The target is a DUF1934 domain-containing protein from Bombilactobacillus, or possibly one domain of it.

Target sequence: MAILIDIEGVILTERQAQKVQVQLAIQTRQNGQQDNYGVTEIGQAVKIGPQLYLRYQETAGEQEVKVLFKIAADNLLTIKRSVKNQSPTKLVFSRLQDQIINYPTDYGDLILITHTKKMRLLIAQAPLLGKIDLEYSLRSPNGLIGDYNLRLLFKS

The site consists mostly of β-strands, where basic side chains lie among hydrophobic ones. The binder is a 120-residue nanobody, numbered sequentially along its chain rather than by an antibody scheme.

Starting binder: EVQLVESGGGLVQPGGSLRLSCAASGFTISNYDMAWFRQAPGKEREFVAESLASGGLAYGASVVGRFTMSRDDSKNTVYLQMNSLRAEDTAVYYCAADDDSVDDLPIDYWGQGTLVTVSS

Co-folded model of the target and the binder:
């Protein structure tokens, strides 16, 4: 076993960032309308402790959007989107239970609830390959915001 | 040198409360997403709570309403207030720091953990 523990309280883990191609497709249904979005980008995947991180950038018009997928074990998926000079948005998804996130805003707290209908996370090593199939709803205390079908493939 | 040191764990009866602390040194937590994870014997490490550098908070549904995460940037410390504790909350609790800059390799710092035992 090659796990090293630093006496200063930091657990050292092996990290190996790998260049990957990312293919993302999202189907969105809101207010009776369906939209489709898709991108193919080059990104990086790396394992840090028990978590797998997948990072890439999207170009939306003149803005770059940094995107992070974080997989903690086989039951939790986090998606973070960051635009320069704006607060990041983050959604958390669990196969086991709803997730509640509270965003403070100028107009009071925004509470978002993710409800995961389907989550399939398939990760293979050597070579690194991953598939994410996520069906979810997004709700506020006032009701349904939308339904989403997200599919992502990444490979080295 | 970077260090995360958890404290405040111990033995508590069901229904009781504990407050965990995680003091950071070697970096400033104000720019990091800070998180608590836990791992019970024989189980996978599980997400508990996260405080975003931008001010957002996230919880697993199993702890929402019972646990509250906070940060004090002036003390470079995050906290987990655990109320209404249950036997299934028994675990080693870990503090973690996460910097997800796209220009660098991800930074993932972890503490050594603090044991919480909830025993009737």
């Amino acid at each position: 076993m090659a796990i090293l523990i630093d006496i200063e309280g930091v657990i050292l883990t092996e990290r190996q960032a790998q260049k990957v191609q990312v293919q993302l497709a999202i189907q969105t249904r809101q207010n009776g309308q369906q939209d489709n979005y898709g991108v193919t980008e080059i990104g990086q995947a790396v394992k840090i402790g028990p978590q797998l991180y997948l990072r890439y950038q999207e170009t939306a018009g003149e803005q770059e959007v940094k995107v992070l997928f974080k997989i903690a074990a086989d039951n939790l998926l986090t998606i973070k989107r960051s635009v320069k000079n704006q607060s990041p948005t983050k959604l958390v998804f669990s196969r086991l239970q709803d997730q509640i996130i509270n965003y403070p805003t100028d107009y009071g707290d925004l509470i978002l609830i993710t409800h995961t209908k389907k989550m399939r996370l398939l990760i293979a090593q050597a070579p690194l390959l991953g598939k994410i199939d996520l069906e979810y709803s997004l709700r506020s205390p006032n009701g349904l915001i939308g339904d989403y079908n997200l599919r992502l493939l990444f490979k080295s | 040198e970077v260090q995360l040191v958890e404290s405040g764990g111990g033995l508590v009866q069901p229904g009781g409360s504990l407050r965990l602390s995680c003091a950071a040194s070697g970096f400033t937590i104000s720019n990091y997403d800070m998180a608590w994870f836990r791992q019970a014997p024989g189980k996978e490490r599980e997400f508990v709570a996260e405080s975003l550098a931008s001010g957002g908070l996230a919880y697993g549904a199993s702890v929402v309403g019972r646990f509250t995460m906070s940060r004090d940037d002036s003390k470079n410390t995050v906290y987990l207030q655990m109320n209404s504790l249950r036997a299934e909350d028994t675990a080693v609790y870990y503090c973690a720091a996460d910097d997800d800059s796209v220009d660098d390799l991800p930074i993932d710092y972890w503490g050594q953990g603090t044991l919480v035992t909830v025993s009737s």

All structures here are computed, and each effect comes from comparing modelled interfaces, not from measurement. At the start, the binder's Asp33, Glu50, Asp98 and Asp100 form salt bridges with a cluster of target lysines: Lys70, Lys80 and Lys90. In CDR2, Leu57 and Tyr59 bond backbone to backbone with the target's Asn102 and Ile100. Each step makes one or two swaps in the reference, the best design so far.

## Step 1: p.Gly56Lys

Gly56, in CDR2, only grazes the target's Asn102, Tyr103 and Pro104. With lysine here, the binder is predicted to bind worse. The model finds no reliable placement for it, so new contacts cannot be read. A side chain may disturb the loop next to the backbone pairing.

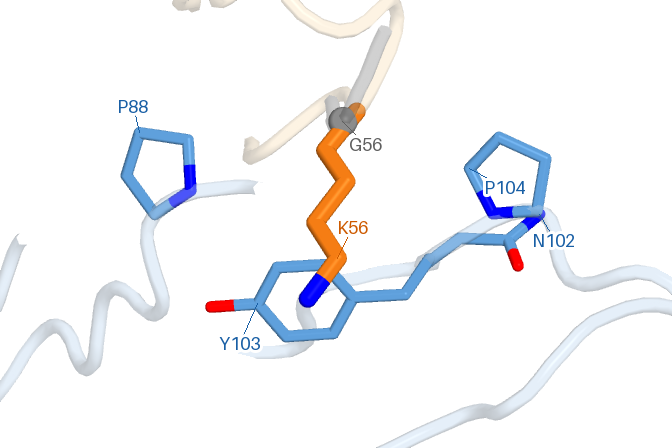
The p.Gly56Lys variant is laid onto the earlier pose near target Asn102, Tyr103 and Pro104, with the old side chain gray, the new one orange and target residues blue. The close-ups each come from a single predicted structure, whose polar contacts are dashed; the text goes by what most predictions agree on, which may be fewer bonds.

## Step 2: p.Asp100Gln

Asp100, in CDR3, forms a salt bridge with the target's Lys80. Swapping it for neutral glutamine lowers predicted affinity. The docking becomes uncertain, perhaps because this version of the interface depends on that charge pair.

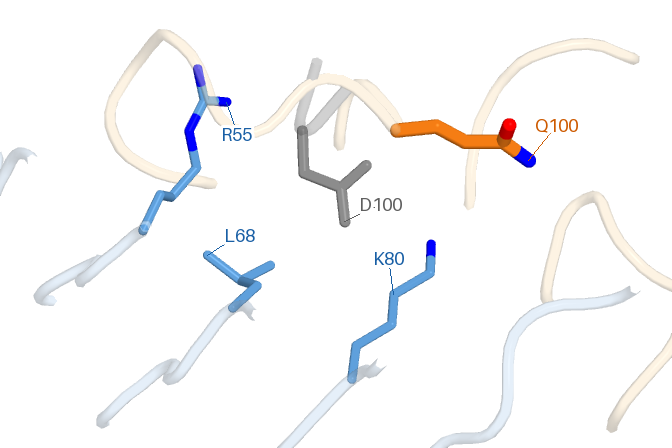
The p.Asp100Gln variant is laid onto the earlier pose beside target Arg55, Leu68 and Lys80.

## Step 3: p.Pro106Trp

Pro106, also in CDR3, brushes the target's Arg15 and Ile48. The tryptophan variant is less likely to bind, by the model, and has no dependable pose. Proline restricts the backbone, so the swap may loosen the loop as well as add bulk.

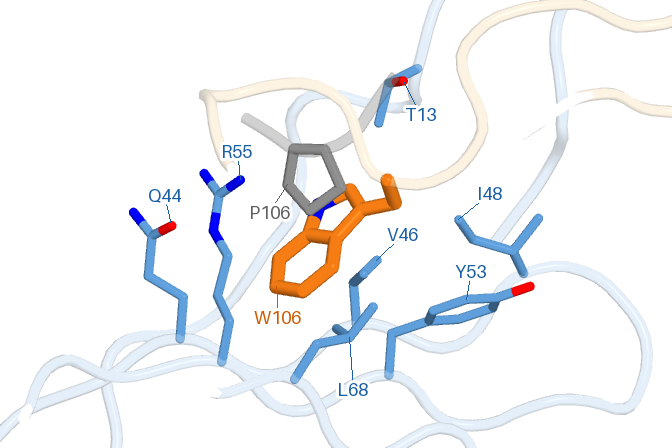
The p.Pro106Trp swap is shown with target Val46, Ile48, Tyr53 and Arg55.

## Step 4: p.Val102Thr and p.Ile107Tyr

In CDR3, Val102 rests against the target's Lys66, and Ile107 hardly reaches its Arg15. Together, these swaps are predicted to weaken binding, and the model cannot settle on a complex. Both add a hydroxyl to a nonpolar position, but neither can be blamed alone.

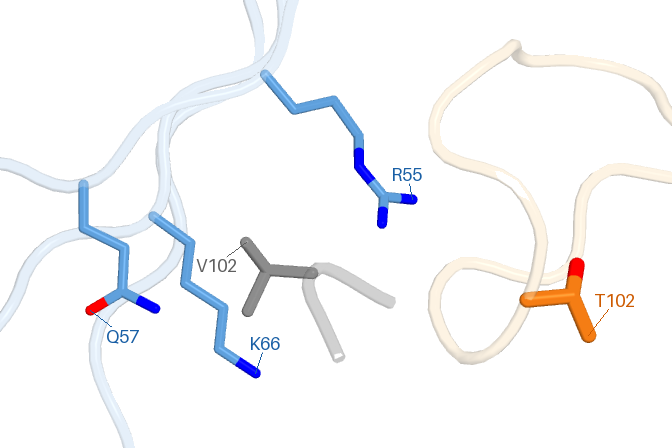
The p.Val102Thr swap is laid onto the earlier pose near target Arg55, Gln57 and Lys66.

## Step 5: p.Pro106Ile

Isoleucine now replaces the proline that lightly touches the target's Arg15 and Ile48. Predicted affinity is lower, with no trustworthy placement. Since both a large aromatic and a smaller aliphatic side chain fare worse, proline's hold on the loop may matter more than size.

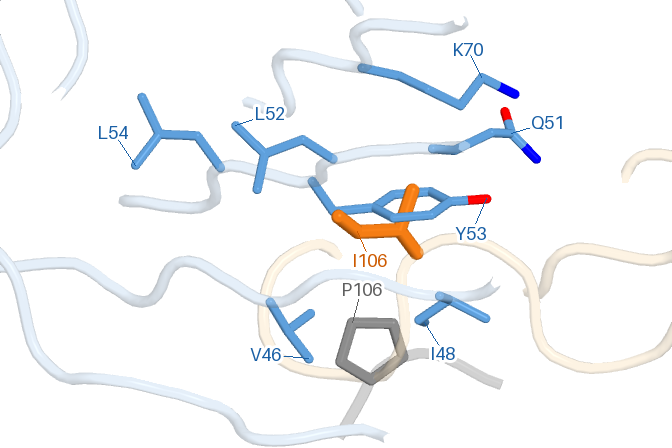
The p.Pro106Ile swap is shown with target Val46, Ile48, Gln51 and Tyr53.

## Step 6: p.Leu52Pro and p.Asp103Ala

Leu52, in CDR2, lies against the target's Lys90, while Asp103, in CDR3, skims its Arg55. The double variant is predicted to bind about as well as the reference, which stays.

The binder shifts, and Pro52 keeps little contact with Lys90. Ala103 nestles against the target's Lys66, Val67, Lys80 and Arg81, and its backbone bonds to Ser82. Binder Val102 leaves Lys66, while Asp33 gains a salt bridge to Lys70 and Asp104 gains bridges to Arg55 and Lys66. Gains and losses may cancel.

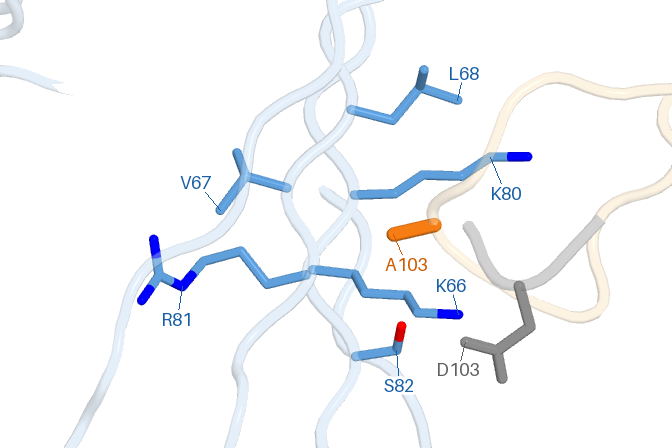
The p.Asp103Ala swap is shown among target Lys66, Val67, Lys80, Arg81 and Ser82, with the old binder laid onto the new pose.

## Step 7: p.Gly55Val

Gly55, in CDR2, makes glancing contact with the target's Pro104. Valine leaves predicted affinity essentially unchanged and is not kept. It leans on the target's Tyr103, so a modest side chain seems to fit without adding much.

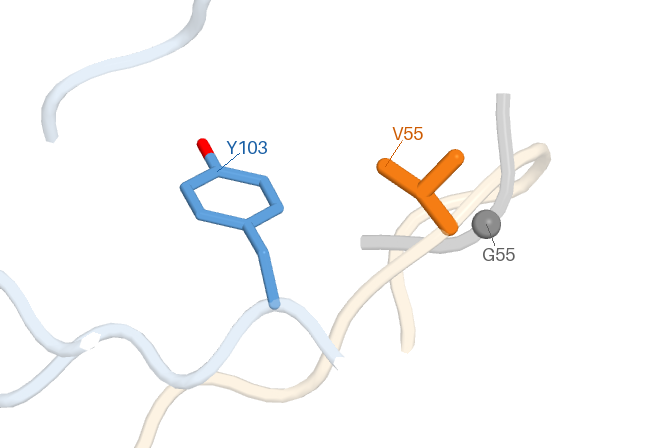
The p.Gly55Val swap is shown beside target Tyr103.

## Step 8: p.Asp108Ile

Asp108, late in CDR3, sits at the fringe of the target's Ile48, Gln51 and Tyr53. By the model, the isoleucine variant is about as likely to bind, so the reference stands.

Ile108 packs against Ile48 and Tyr53 in a shifted pose, where binder Leu105 meets Val46 and Asp33 pairs with Lys70. A nonpolar side chain suits these neighbours, yet the added contacts bring no clear benefit.

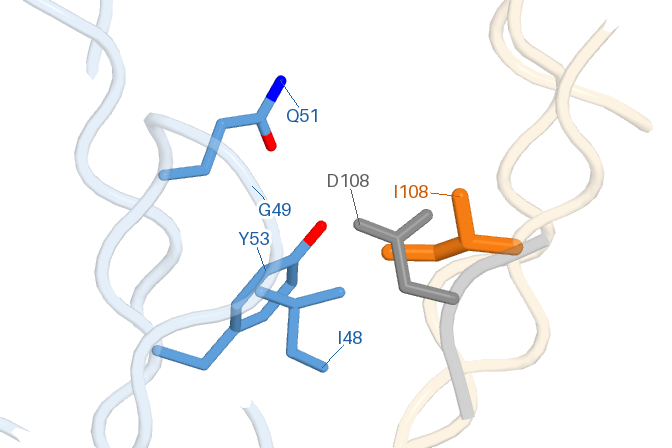
The p.Asp108Ile swap is shown with target Ile48, Gln51 and Tyr53.

## Step 9: p.Leu52Trp

Tryptophan replaces the CDR2 leucine that rests on the target's Lys90. The variant is predicted to bind far better and becomes the reference.

Trp52 keeps Lys90 and also reaches the target's Ile101 and Tyr103. Its broad ring probably covers the lysine's hydrocarbon stem and the adjacent hydrophobic surface more fully than leucine can. The binder also shifts, bringing framework Glu44 and Glu46 against the target's Leu96, and Asp98 against Lys70.

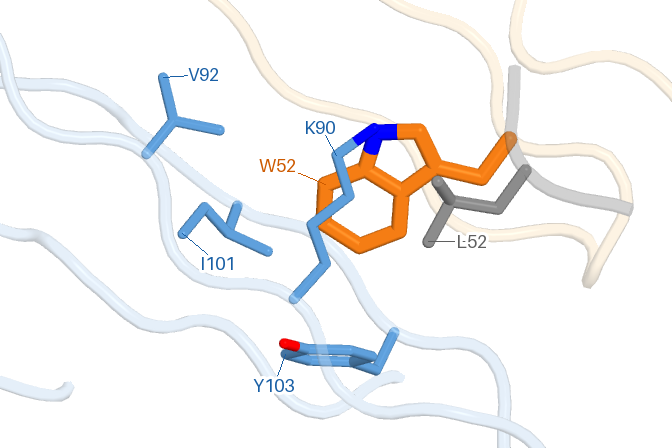
The p.Leu52Trp swap is shown with target Lys90, Val92, Ile101 and Tyr103.

## Step 10: p.Glu50Tyr

Glu50, in CDR2, holds a salt bridge to the target's Lys90. With tyrosine, predicted affinity is far lower, and no convincing pose emerges. The swap likely strips the lysine of a charge partner and may crowd the space near binder Trp52.

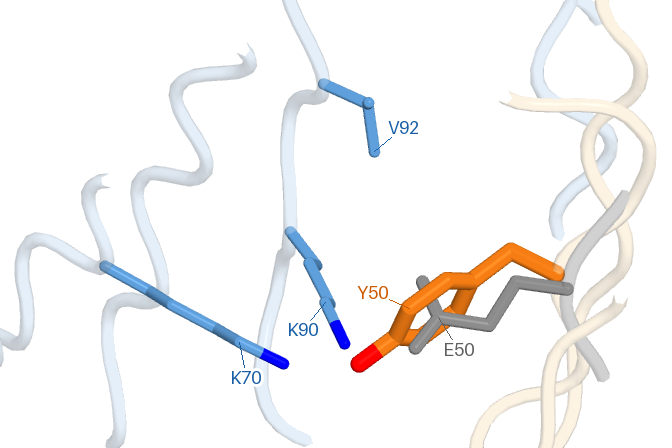
The p.Glu50Tyr variant is laid onto the earlier pose near target Lys70, Lys90 and Val92.

## Step 11: p.Gly55Trp

Gly55 still just brushes the target's Pro104. Tryptophan here is predicted to weaken binding greatly.

The ring gains no real packing, remaining at the edge of Pro104. Elsewhere, binder Asp103 gains a salt bridge to Lys66, but Glu44 loses one to Arg95 and Asp98 no longer packs against Lys70. Valine was tolerated in the earlier reference, so the greater bulk may be the problem, though the local contacts do not explain so large a drop.

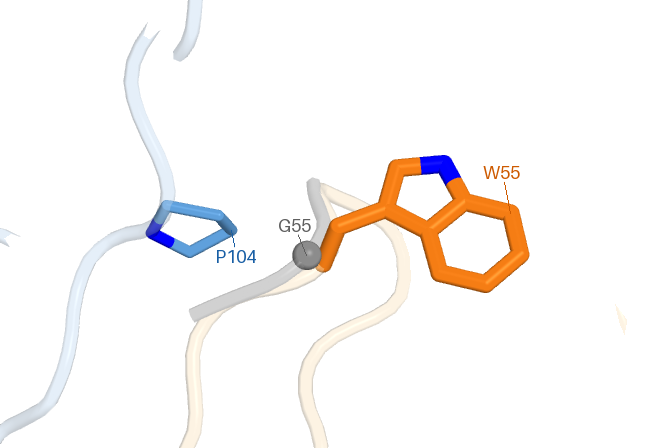
The p.Gly55Trp swap is shown beside target Pro104.

## Step 12: p.Val102Phe

In the current reference, Val102 makes a backbone hydrogen bond to the target's Arg55. The phenylalanine variant is more likely to bind, by the model, and is carried forward.

Phe102 keeps that bond and lies against the target's Arg55, Tyr56, Gln57 and Lys66. Long arginine and lysine side chains offer good surfaces for an aromatic ring, which plausibly explains the gain. Binder Asp103 also pairs with Lys66, while Glu44 leaves Leu96 and Asp108 loses a hydrogen bond to Gln51.

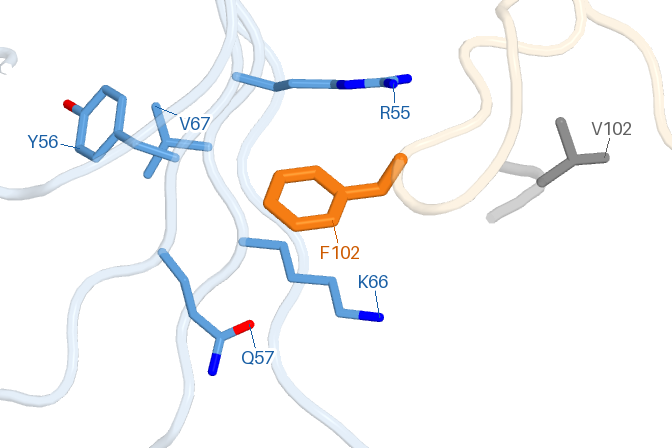
The p.Val102Phe swap is shown with target Arg55, Tyr56, Gln57 and Lys66, the old binder laid onto the new pose.

## Step 13: p.Gly56Gln

Gly56 now makes faint contact with the target's Asn102 and Pro104. With glutamine, the binder is predicted to bind much worse.

Gln56 packs against the target's Tyr103 and Pro104, and framework Arg45 and Phe47 gain contacts with Asp74 and Gln97, so the contacts do not account for the loss. Lysine also fared worse here, suggesting that the loop needs a backbone shape that glycine adopts most easily.

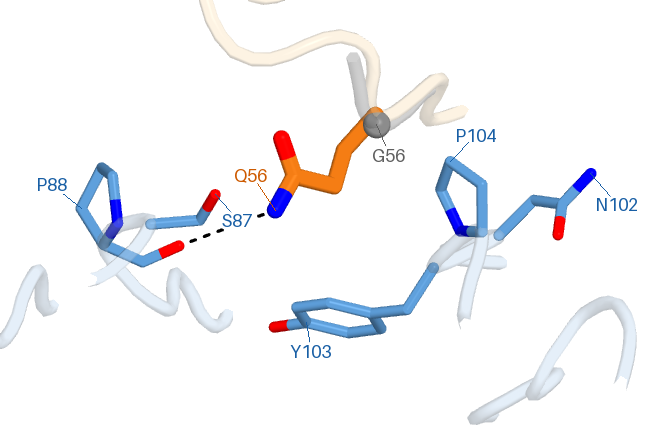
The p.Gly56Gln swap is shown with target Asn102, Tyr103 and Pro104.

## Step 14: p.Leu57Ser and p.Asp108Phe

Leu57 pairs through its backbone with the target's Asn102, and Asp108 only skirts the target's Ile48, Gln51, Tyr53 and Lys70. Predicted affinity is higher with the two swaps, and both enter the reference.

Ser57 preserves the backbone bond, and Phe108 settles against the target's Pro50 and Gln51. Binder Asp100 trades a salt bridge with Lys90 for one with Lys70 and packs against Tyr53. Aromatic rings often sit well on proline, but neither swap is tested alone, so the credit stays with the pair.

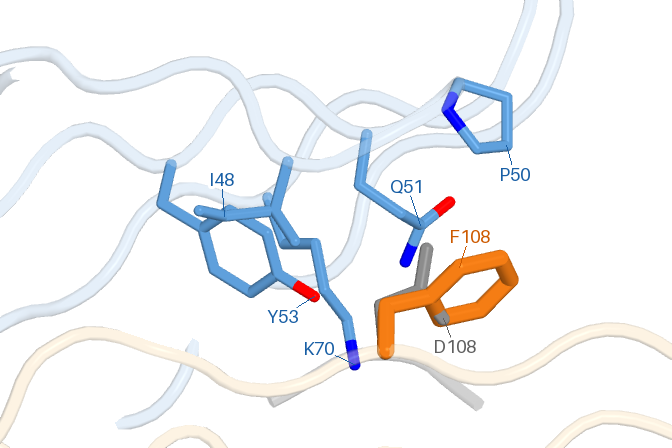
The p.Asp108Phe swap is shown with target Ile48, Pro50, Gln51 and Tyr53.

## Step 15: p.Asp100Gln and p.Phe108Asn

Asp100 now bridges the target's Lys70 and Lys80 and lies against Tyr53 and Leu68, while Phe108 rests on Pro50 and Gln51. The model finds little difference in predicted binding, and the reference is retained.

Gln100 keeps Leu68 and hydrogen-bonds to Lys90, while Asn108 makes only marginal contact. The same p.Asp100Gln swap fared worse in step 2, so the interface may now rely less on that charge. The result also cautions against treating Phe108 as essential.

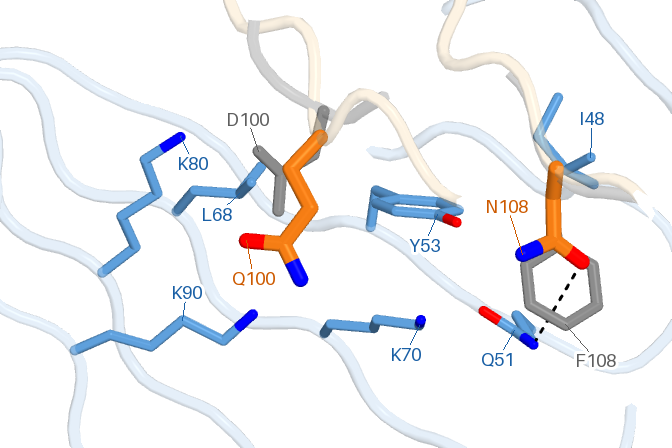
The p.Asp100Gln and p.Phe108Asn swaps are shown with target Gln51, Tyr53, Leu68, Lys70, Lys80 and Lys90.

## Step 16: p.Leu105Met

Leu105, in CDR3, sits against the target's Arg15 and Ile48. Methionine is predicted neither to strengthen nor to weaken binding appreciably, and is not kept. It retains both contacts and adds Val46, so either hydrophobic side chain seems to serve.

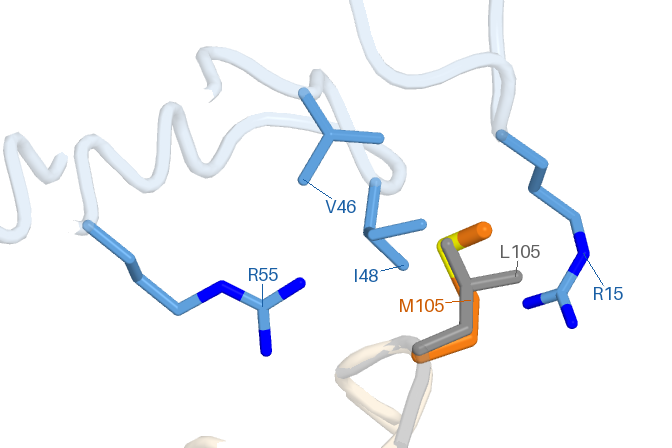
The p.Leu105Met swap is shown with target Arg15, Val46 and Ile48.

## The final design and what the target wants

The best design is the reference from step 14, carrying p.Leu52Trp, p.Leu57Ser, p.Val102Phe and p.Asp108Phe. It is predicted to bind far better than the start, with a confidently modelled interface.

Final binder: EVQLVESGGGLVQPGGSLRLSCAASGFTISNYDMAWFRQAPGKEREFVAESWASGGSAYGASVVGRFTMSRDDSKNTVYLQMNSLRAEDTAVYYCAADDDSFDDLPIFYWGQGTLVTVSS

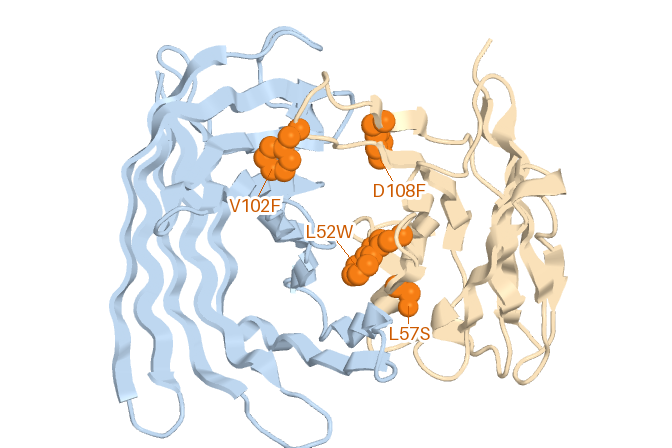
The final complex shows the target in pale blue, the binder in pale orange and side chains that differ from the start as orange spheres.

The predictions favor aromatic rings at two binder positions: tryptophan at 52, across the target's Lys90, Ile101 and Tyr103, and phenylalanine at 102, against its Arg55 and Lys66. They also favor acidic partners for the target's lysines, most clearly Glu50 for Lys90. Asp33, Asp98, Asp100 and Asp103 add further salt bridges, although the need for Asp100 depends on context.

Backbone pairing from binder positions 57 and 59 to the target's Asn102 and Ile100 is present in both the starting and final models, and serine can support it at 57. Position 105 accepts leucine or methionine, while 108 appears permissive.

The predictions argue against replacing Gly56 or Pro106, which probably shape their loops, and against tryptophan at 55 or tyrosine at 50. On this target, they favor bulk where it can lie on a suitable surface while sparing charge pairs and loop geometry; extra contacts alone do not ensure higher predicted affinity.